Side-chain changes in a minibinder against a MazG-like protein

The target is a MazG-like family protein from Bacillota: MQKANDIDIAKNIRIIEWLKSELLMEAASLFKVLAKGGKVSQATISDILASIITVCYLLGKRLGINYVIIDEKIRRKIRLGILEDHEIEKTYGDLKALKNHFDTNRS

The starting design is a 63-residue minibinder: SAEDLARMRSVGRFIGEGAPHMTPEIQRAAHAFALEIIRALPPEEQAEALREYERGFEEGLAQ

Backbone model:
């Protein structure tokens, strides 16, 4: 009875390990790319960042965490950073800007 | 499988290309994570997967 269920569990584990390797490779790419300074296009940086964000959502999904839950956790981290006057907020106001971005795209 | 081995070589190459821009602590963390991925492979493939990872890492460093 459990052969088909075992195959489905095994496929899910393989996808999770694939996503972990993707995350690792994208993070390593970011170290290389940012070290190049002014030679790097915004498009290249944007692609790597988008891949990392996408992999994080997919990994959560494979681990049983809804996209909505990830969004809620992000919003909470942003709010806490504003309340704690995080260095990036203190210097640039970036957490408030990010909060406004998420609030605008809520629907 | 041959796909799993090629994947680990690619993981190694990416880490090797990034390694000159990582602290030793970050490199150790990346290596430990890669070993975790290798340990998820069938036991009979793990030694070869490690060899392919290390081969890829050296290739990436040579960049």
């Amino acid at each position: 009875m459990q052969k088909a269920n075992d195959i489905d569990i095994a496929k899910n584990i393989r996808i999770i390990e694939w996503l972990k390797s993707e995350l690792l490779m994208e993070a390593a790419s970011l170290f290389k790319v940012l070290a190049k300074g002014g030679k790097v296009s915004q498009a290249t940086i944007s692609d790597i960042l988008a891949s990392i964000i996408t992999v994080c959502y997919l990994l959560g999904k494979r681990l049983g965490i809804n996209y909505v839950i990830i969004d809620e956790k992000i919003r909470r981290k942003i709010r806490l950073g504003i309340l704690e006057d995080h260095e990036i907020e203190k210097t640039y106001g970036d957490l408030k800007a990010l909060k406004n971005h998420f609030d605008t795209n809520r629907s | 499988s041959a796909e799993d081995l090629a994947r680990m070589r690619s993981v190694g190459r990416f880490i090797g290309e990034g390694a000159p821009h990582m602290t030793p602590e970050i490199q150790r963390a990346a290596h430990a994570f890669a070993l975790e991925i290798i340990r998820a492979l069938p036991p009979e493939e793990q030694a070869e997967a490690l060899r392919e990872y290390e081969r890829g890492f050296e290739e990436g460093l040579a960049q």

The site is a helical surface of the target, with a hydrophobic stretch formed by L24, M25, A28 and F31. Target R14, E17, W18, K20, S21 and E22 lie toward one end, and K32 and A35 at the other. The binder covers it with two helices and a loop, and starts with salt bridges from its D4, R7, E17 and E36 to target R14, E22, K32 and K20, respectively.

All structures and outcomes here are computed rather than measured, with each change judged by how a model rates the predicted interface. Every change is made in the binder, and each variant is compared with the parent sequence, meaning the best design up to that point.

1. What do I15V and E17H do together in helix 1? They make a far poorer predicted binder. In the parent sequence, binder I15 rests against target L24 and binder E17 pairs with target K32, but the variant cannot be placed reliably. Losing the negative charge or trimming the hydrophobic side chain could be responsible, and this pair does not separate the two.

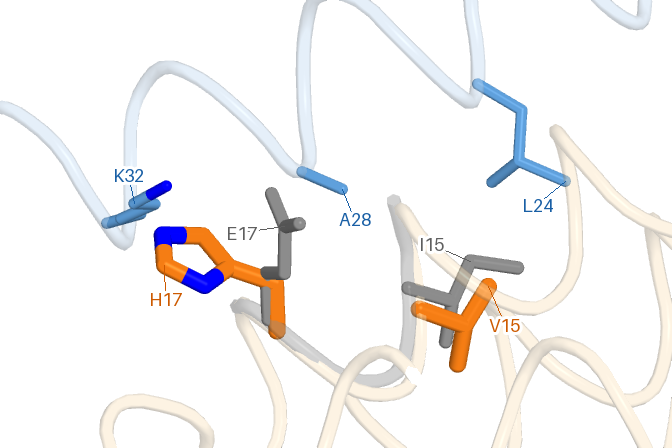
I15V and E17H are overlaid on the parent's pose near target L24, A28 and K32, with old side chains gray, new ones orange and target residues blue. These views use one predicted model apiece and draw its polar contacts as dashes; the text follows the consensus of the predictions, so the two can differ.

2. How does E36S, in helix 2, fare? It ranks far lower. Binder E36 forms a salt bridge with target K20, and with serine the model finds no dependable arrangement of the complex. Serine is short and uncharged, so the result suggests that this parent sequence relies on the charge pair.

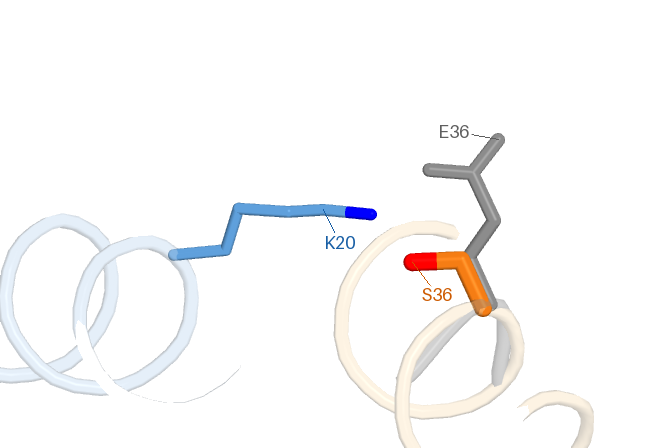
E36S is overlaid on the parent's pose beside target K20.

3. What follows from V11Y in helix 1? The change is predicted to weaken binding greatly. Binder V11 sits against target M25, while the tyrosine variant has no trustworthy pose. A large aromatic ring may simply not fit the space that valine occupies.

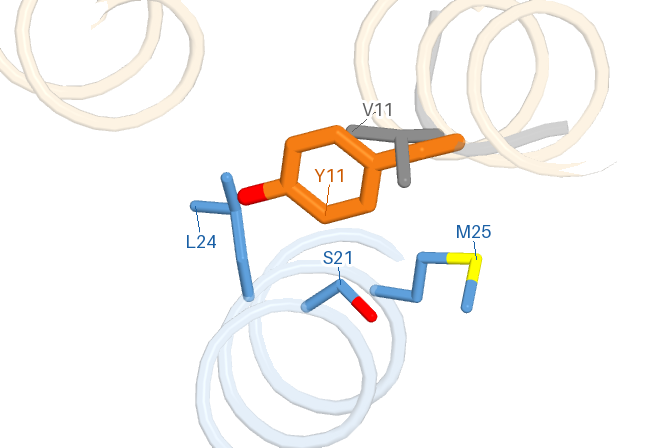
V11Y is superimposed on the parent's pose with target S21, L24 and M25.

4. What is the effect of A30L in helix 2? The variant ranks about level and is not kept. Binder A30 only grazes target L24, whereas leucine reaches far enough to pack against it. Elsewhere, binder H21 loses its contact with target F31, so the gain and the loss may cancel.

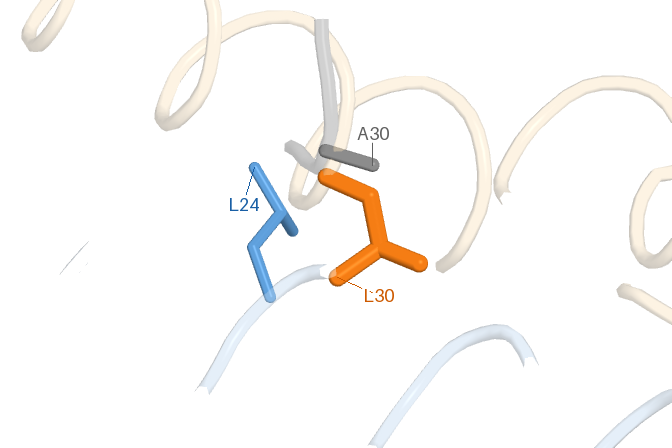
A30L is shown beside target L24.

5. What happens when helix 2 takes both A34W and I37Q? The variant is much less likely to bind, by the model, and its placement is uncertain. In the parent sequence, binder A34 hardly reaches target L24, and I37 lies against target K20 and S21. Tryptophan could crowd the interface and glutamine could spoil nonpolar packing, but neither effect is isolated.

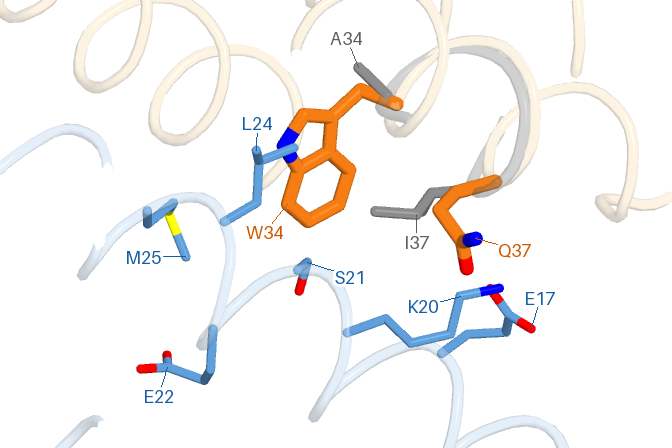
A34W and I37Q are overlaid on the parent's pose among target E17, K20, S21, E22, L24 and M25.

6. Where does F33I, in helix 2, rank? It ranks lower than the parent sequence. Binder F33 lies against target K20 and L24, and no reliable contacts can be assigned to the isoleucine. Both residues are hydrophobic, which suggests that the ring's reach or flat shape matters too.

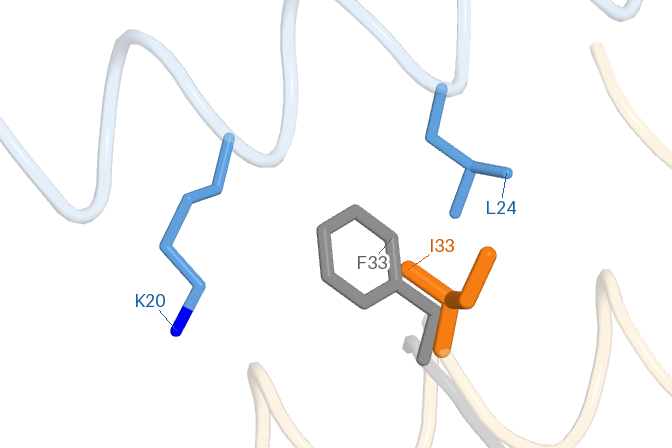
F33I is shown with target K20 and L24.

7. How does the design respond to I37H? It becomes a much poorer predicted binder. The packing of binder I37 against target K20 and S21 gives way to an unresolved complex. A polar, flat histidine is probably a poor substitute for an aliphatic side chain that can lie along the hydrocarbon part of a lysine.

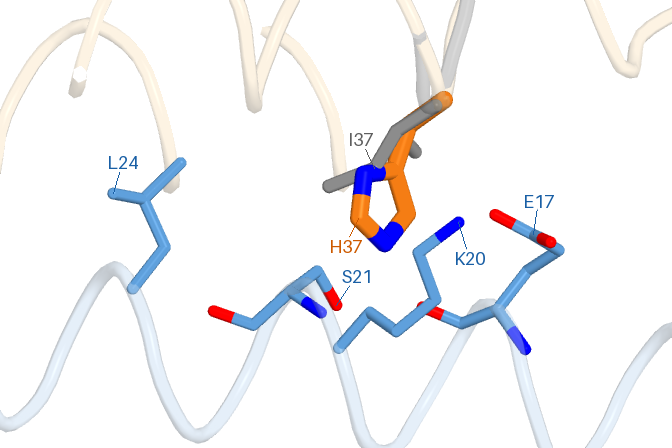
I37H is laid onto the parent's pose near target E17, K20, S21 and L24.

8. What comes of pairing R7Y in helix 1 with F33A in helix 2? The pair is predicted to weaken binding sharply. Binder R7 packs against target W18 and E22, hydrogen-bonds to S21 and the W18 backbone, and forms a salt bridge with E22. Tyrosine lacks that charge, and alanine removes the ring covering target K20 and L24. The variant has no dependable pose, and either loss could explain it.

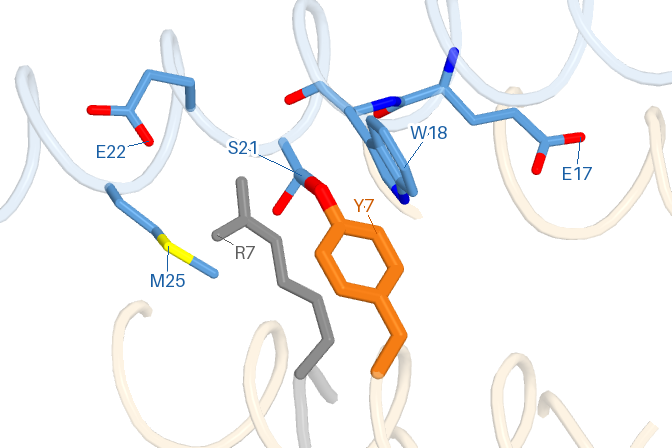
R7Y is shown among target E17, W18, S21, E22 and M25.

9. What does I15V do alone? It gives a better predicted binder, which becomes the parent sequence. Valine contacts target L24 just as isoleucine does, so the contacts do not explain the gain. The result does point to E17H, which removes the charge facing target K32, as the likely problem in variant 1.

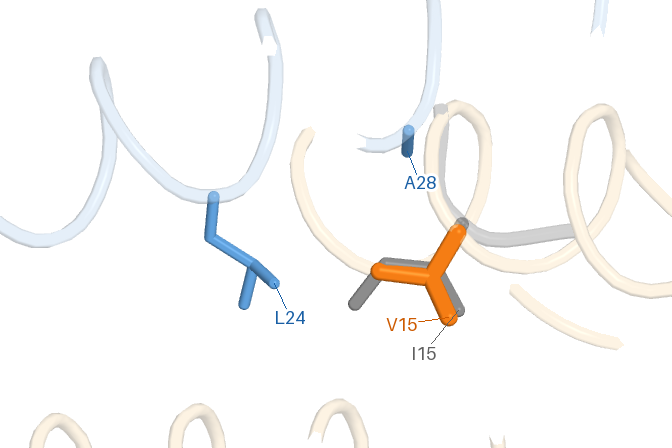
I15V is shown beside target L24 and A28.

10. How do R7L and F14G, both in helix 1, compare with the parent sequence? Together they rank far lower, with no reliable placement on the target. Leucine cannot reproduce the polar bonds from binder R7 to target W18, S21 and E22. Glycine removes the ring resting on target M25 and may also loosen the helix. The share of each change is unknown.

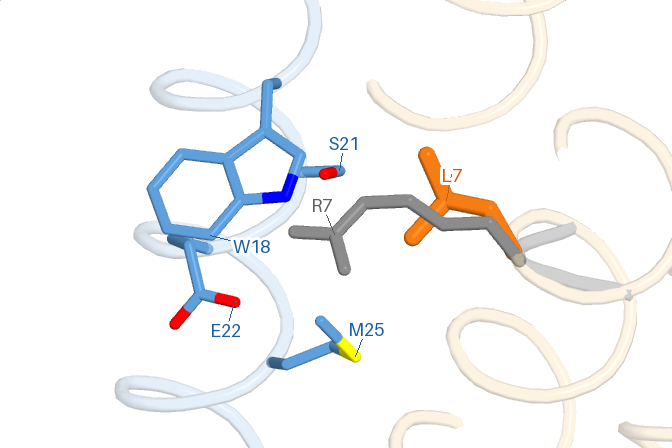
R7L is overlaid on the parent's pose with target W18, S21, E22 and M25.

11. What about F14Y? It is predicted to strengthen binding and is carried forward with I15V. Tyrosine keeps an aromatic ring against target M25. Its hydroxyl might suit a partly exposed position, but no new hydrogen bond to the target appears, so the reason for the gain remains open.

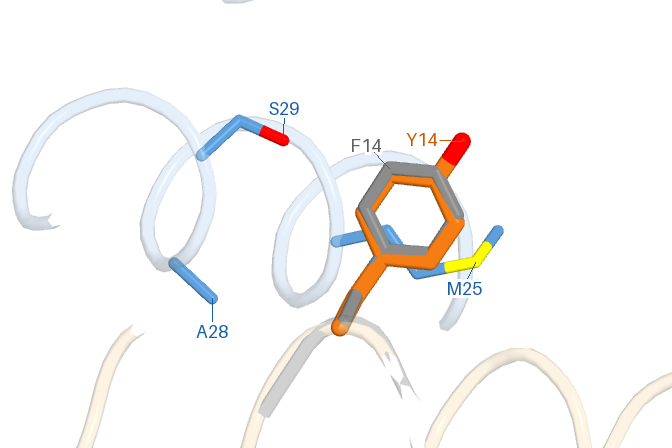
F14Y is shown near target M25, A28 and S29.

12. What is the result of M22G in the loop together with F33L? By the model, this variant is far less likely to bind. In the parent sequence, binder M22 nestles against target A28 and F31, and F33 against target K20 and L24. The variant cannot be positioned with confidence. Both changes remove hydrophobic surface and glycine adds flexibility, so either or both may be responsible.

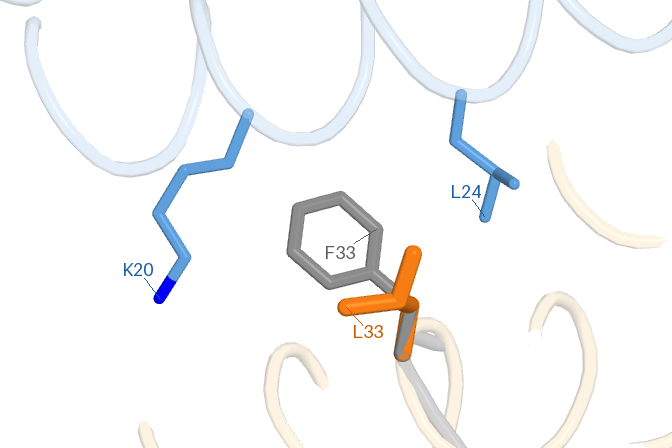
F33L is superimposed on the parent's pose beside target K20 and L24.

13. How does A34I turn out? It is a far poorer predicted binder. Binder A34 makes only glancing contact with target L24, and isoleucine leaves the pose in doubt. Taken with the tryptophan in variant 5, this suggests little room for bulk here, although only isoleucine is tested alone.

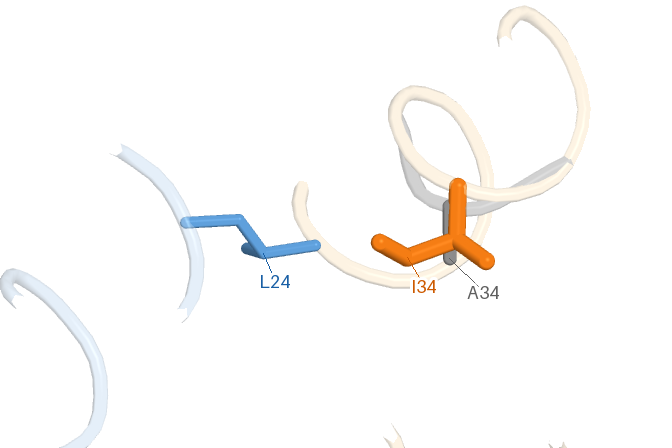
A34I is laid onto the parent's pose next to target L24.

14. What difference does F33Y make? The variant ranks lower. Tyrosine preserves the packing against target K20 and L24 and adds a hydrogen bond to the K20 backbone, so the contacts alone do not account for the drop. One possibility is that taking the hydroxyl out of water costs more than the new bond returns.

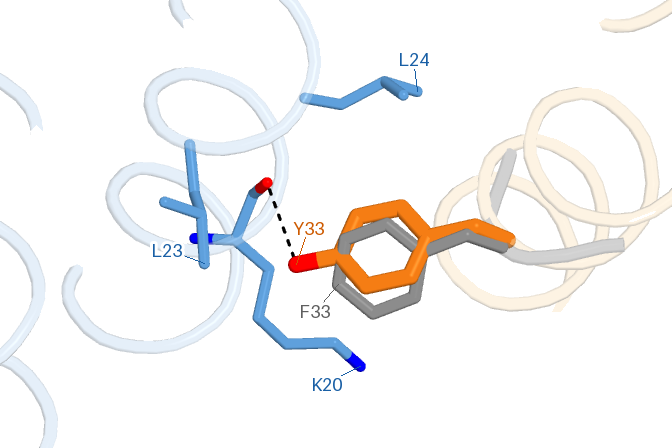
F33Y is shown with target K20, L23 and L24.

15. Where does I37L leave the design? Predicted binding is essentially unchanged, and the parent sequence keeps isoleucine. Leucine lies against the same target residues, K20 and S21. Set beside the histidine result, this suggests that aliphatic character matters more here than the exact branching.

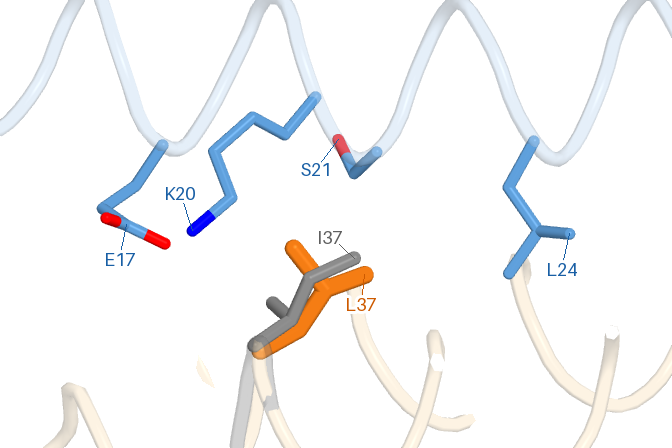
I37L is shown among target E17, K20, S21 and L24.

16. What happens with S10K in helix 1 and E36S in helix 2? The variant is more likely to bind, by the model, and both changes enter the parent sequence. Binder S10 scarcely meets target M25, whereas lysine packs against it. Binder S36 hydrogen-bonds to target K20, while binder R7 loses its hydrogen bond to the target W18 backbone. Unlike in variant 2, E36 in this parent only brushes target K20, so there may be little to lose by replacing it. S10K could also be offsetting a cost of E36S, and neither change can take the credit alone.

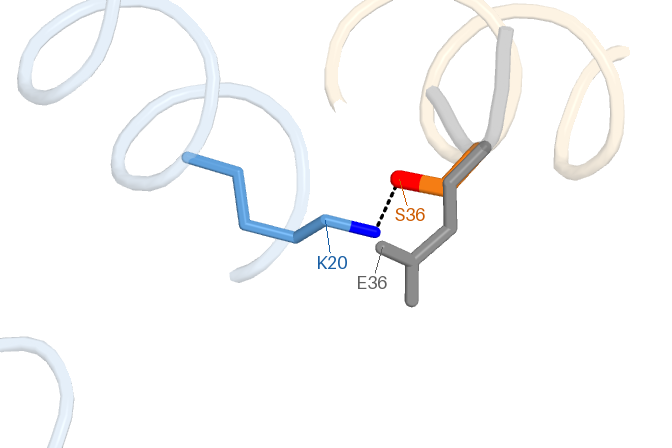
E36S is shown beside target K20.

17. How does H21Y, in helix 1, compare? It is about as likely to bind as the parent sequence, by the model, and is not adopted. Histidine and tyrosine both lie against target F31, K32 and A35. This end of the site appears to accept either ring.

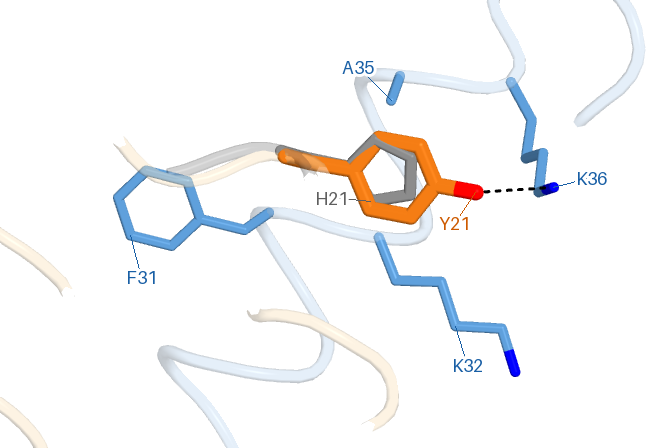
H21Y is shown near target F31, K32, A35 and K36.

18. What does I26L do in helix 2? It is predicted to weaken binding greatly. Both side chains contact target F31, so the contacts offer no explanation for so large a drop. Isoleucine branches closer to the backbone, and that shape may matter for the fit against the target ring or within the binder itself.

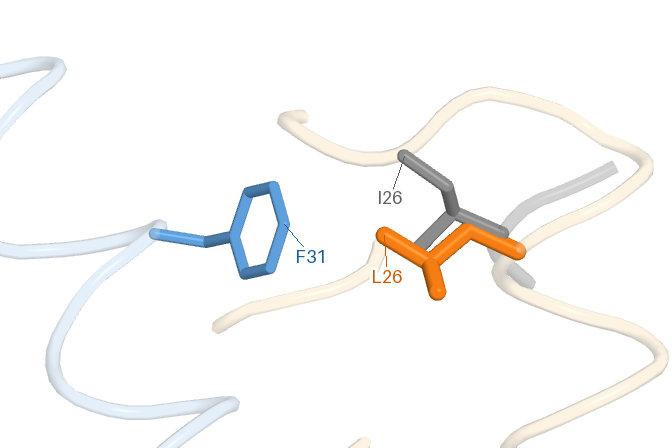
I26L is shown next to target F31.

19. How do F33N and A40E fare together in helix 2? They rank far lower, and the model settles on no reliable complex. Asparagine puts a small polar group where binder F33 covers target K20 and L24. Binder A40 sits against target E17, so a glutamate there could bring like charges together. Both explanations are plausible, and the variant does not distinguish them.

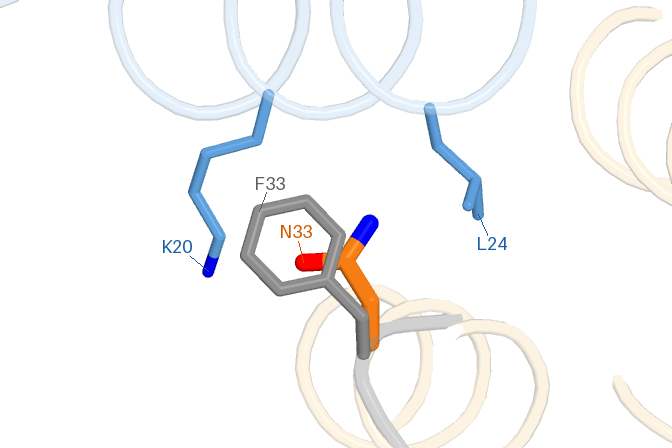
F33N is overlaid on the parent's pose with target K20 and L24.

The best design overall is variant 16, which carries S10K, F14Y, I15V and E36S. It ranks far higher than the starting design, and its interface is predicted with confidence.

Its sequence is: SAEDLARMRKVGRYVGEGAPHMTPEIQRAAHAFALSIIRALPPEEQAEALREYERGFEEGLAQ

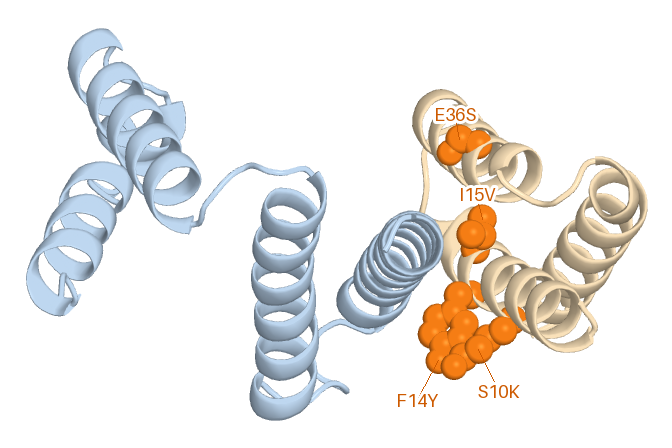
The final complex is shown with the target pale blue, the binder pale orange and the side chains that differ from the start as orange spheres.

What does this target want from a binder? The predictions favor closely fitted nonpolar packing along target L24, M25, A28 and F31. On binder helix 1, that means compact valines at 11 and 15 and an aromatic ring at 14, with tyrosine preferred to phenylalanine. On helix 2, they favor isoleucine at 26, phenylalanine at 33, a small residue at 34, and isoleucine or leucine at 37. Binder position 21 accepts histidine or tyrosine. Binder M22 covers target A28 and F31, though it is never changed alone.

Around that core, the favored design sets binder D4, R7 and E17 against the opposite charges of target R14, E22 and K32, and keeps a small A40 beside target E17. Support for these comes from modelled contacts and paired changes, and D4 is untested. Binder K10 and S36 are favored as a pair, while serine alone ranks far lower where it replaces a salt bridge to target K20.

The predictions argue against bulk at binder positions 11 and 34, histidine at 37, and replacing F33. They also call for care with changes that look conservative: exchanging isoleucine for leucine makes little difference at 37, yet is predicted to weaken binding greatly at 26.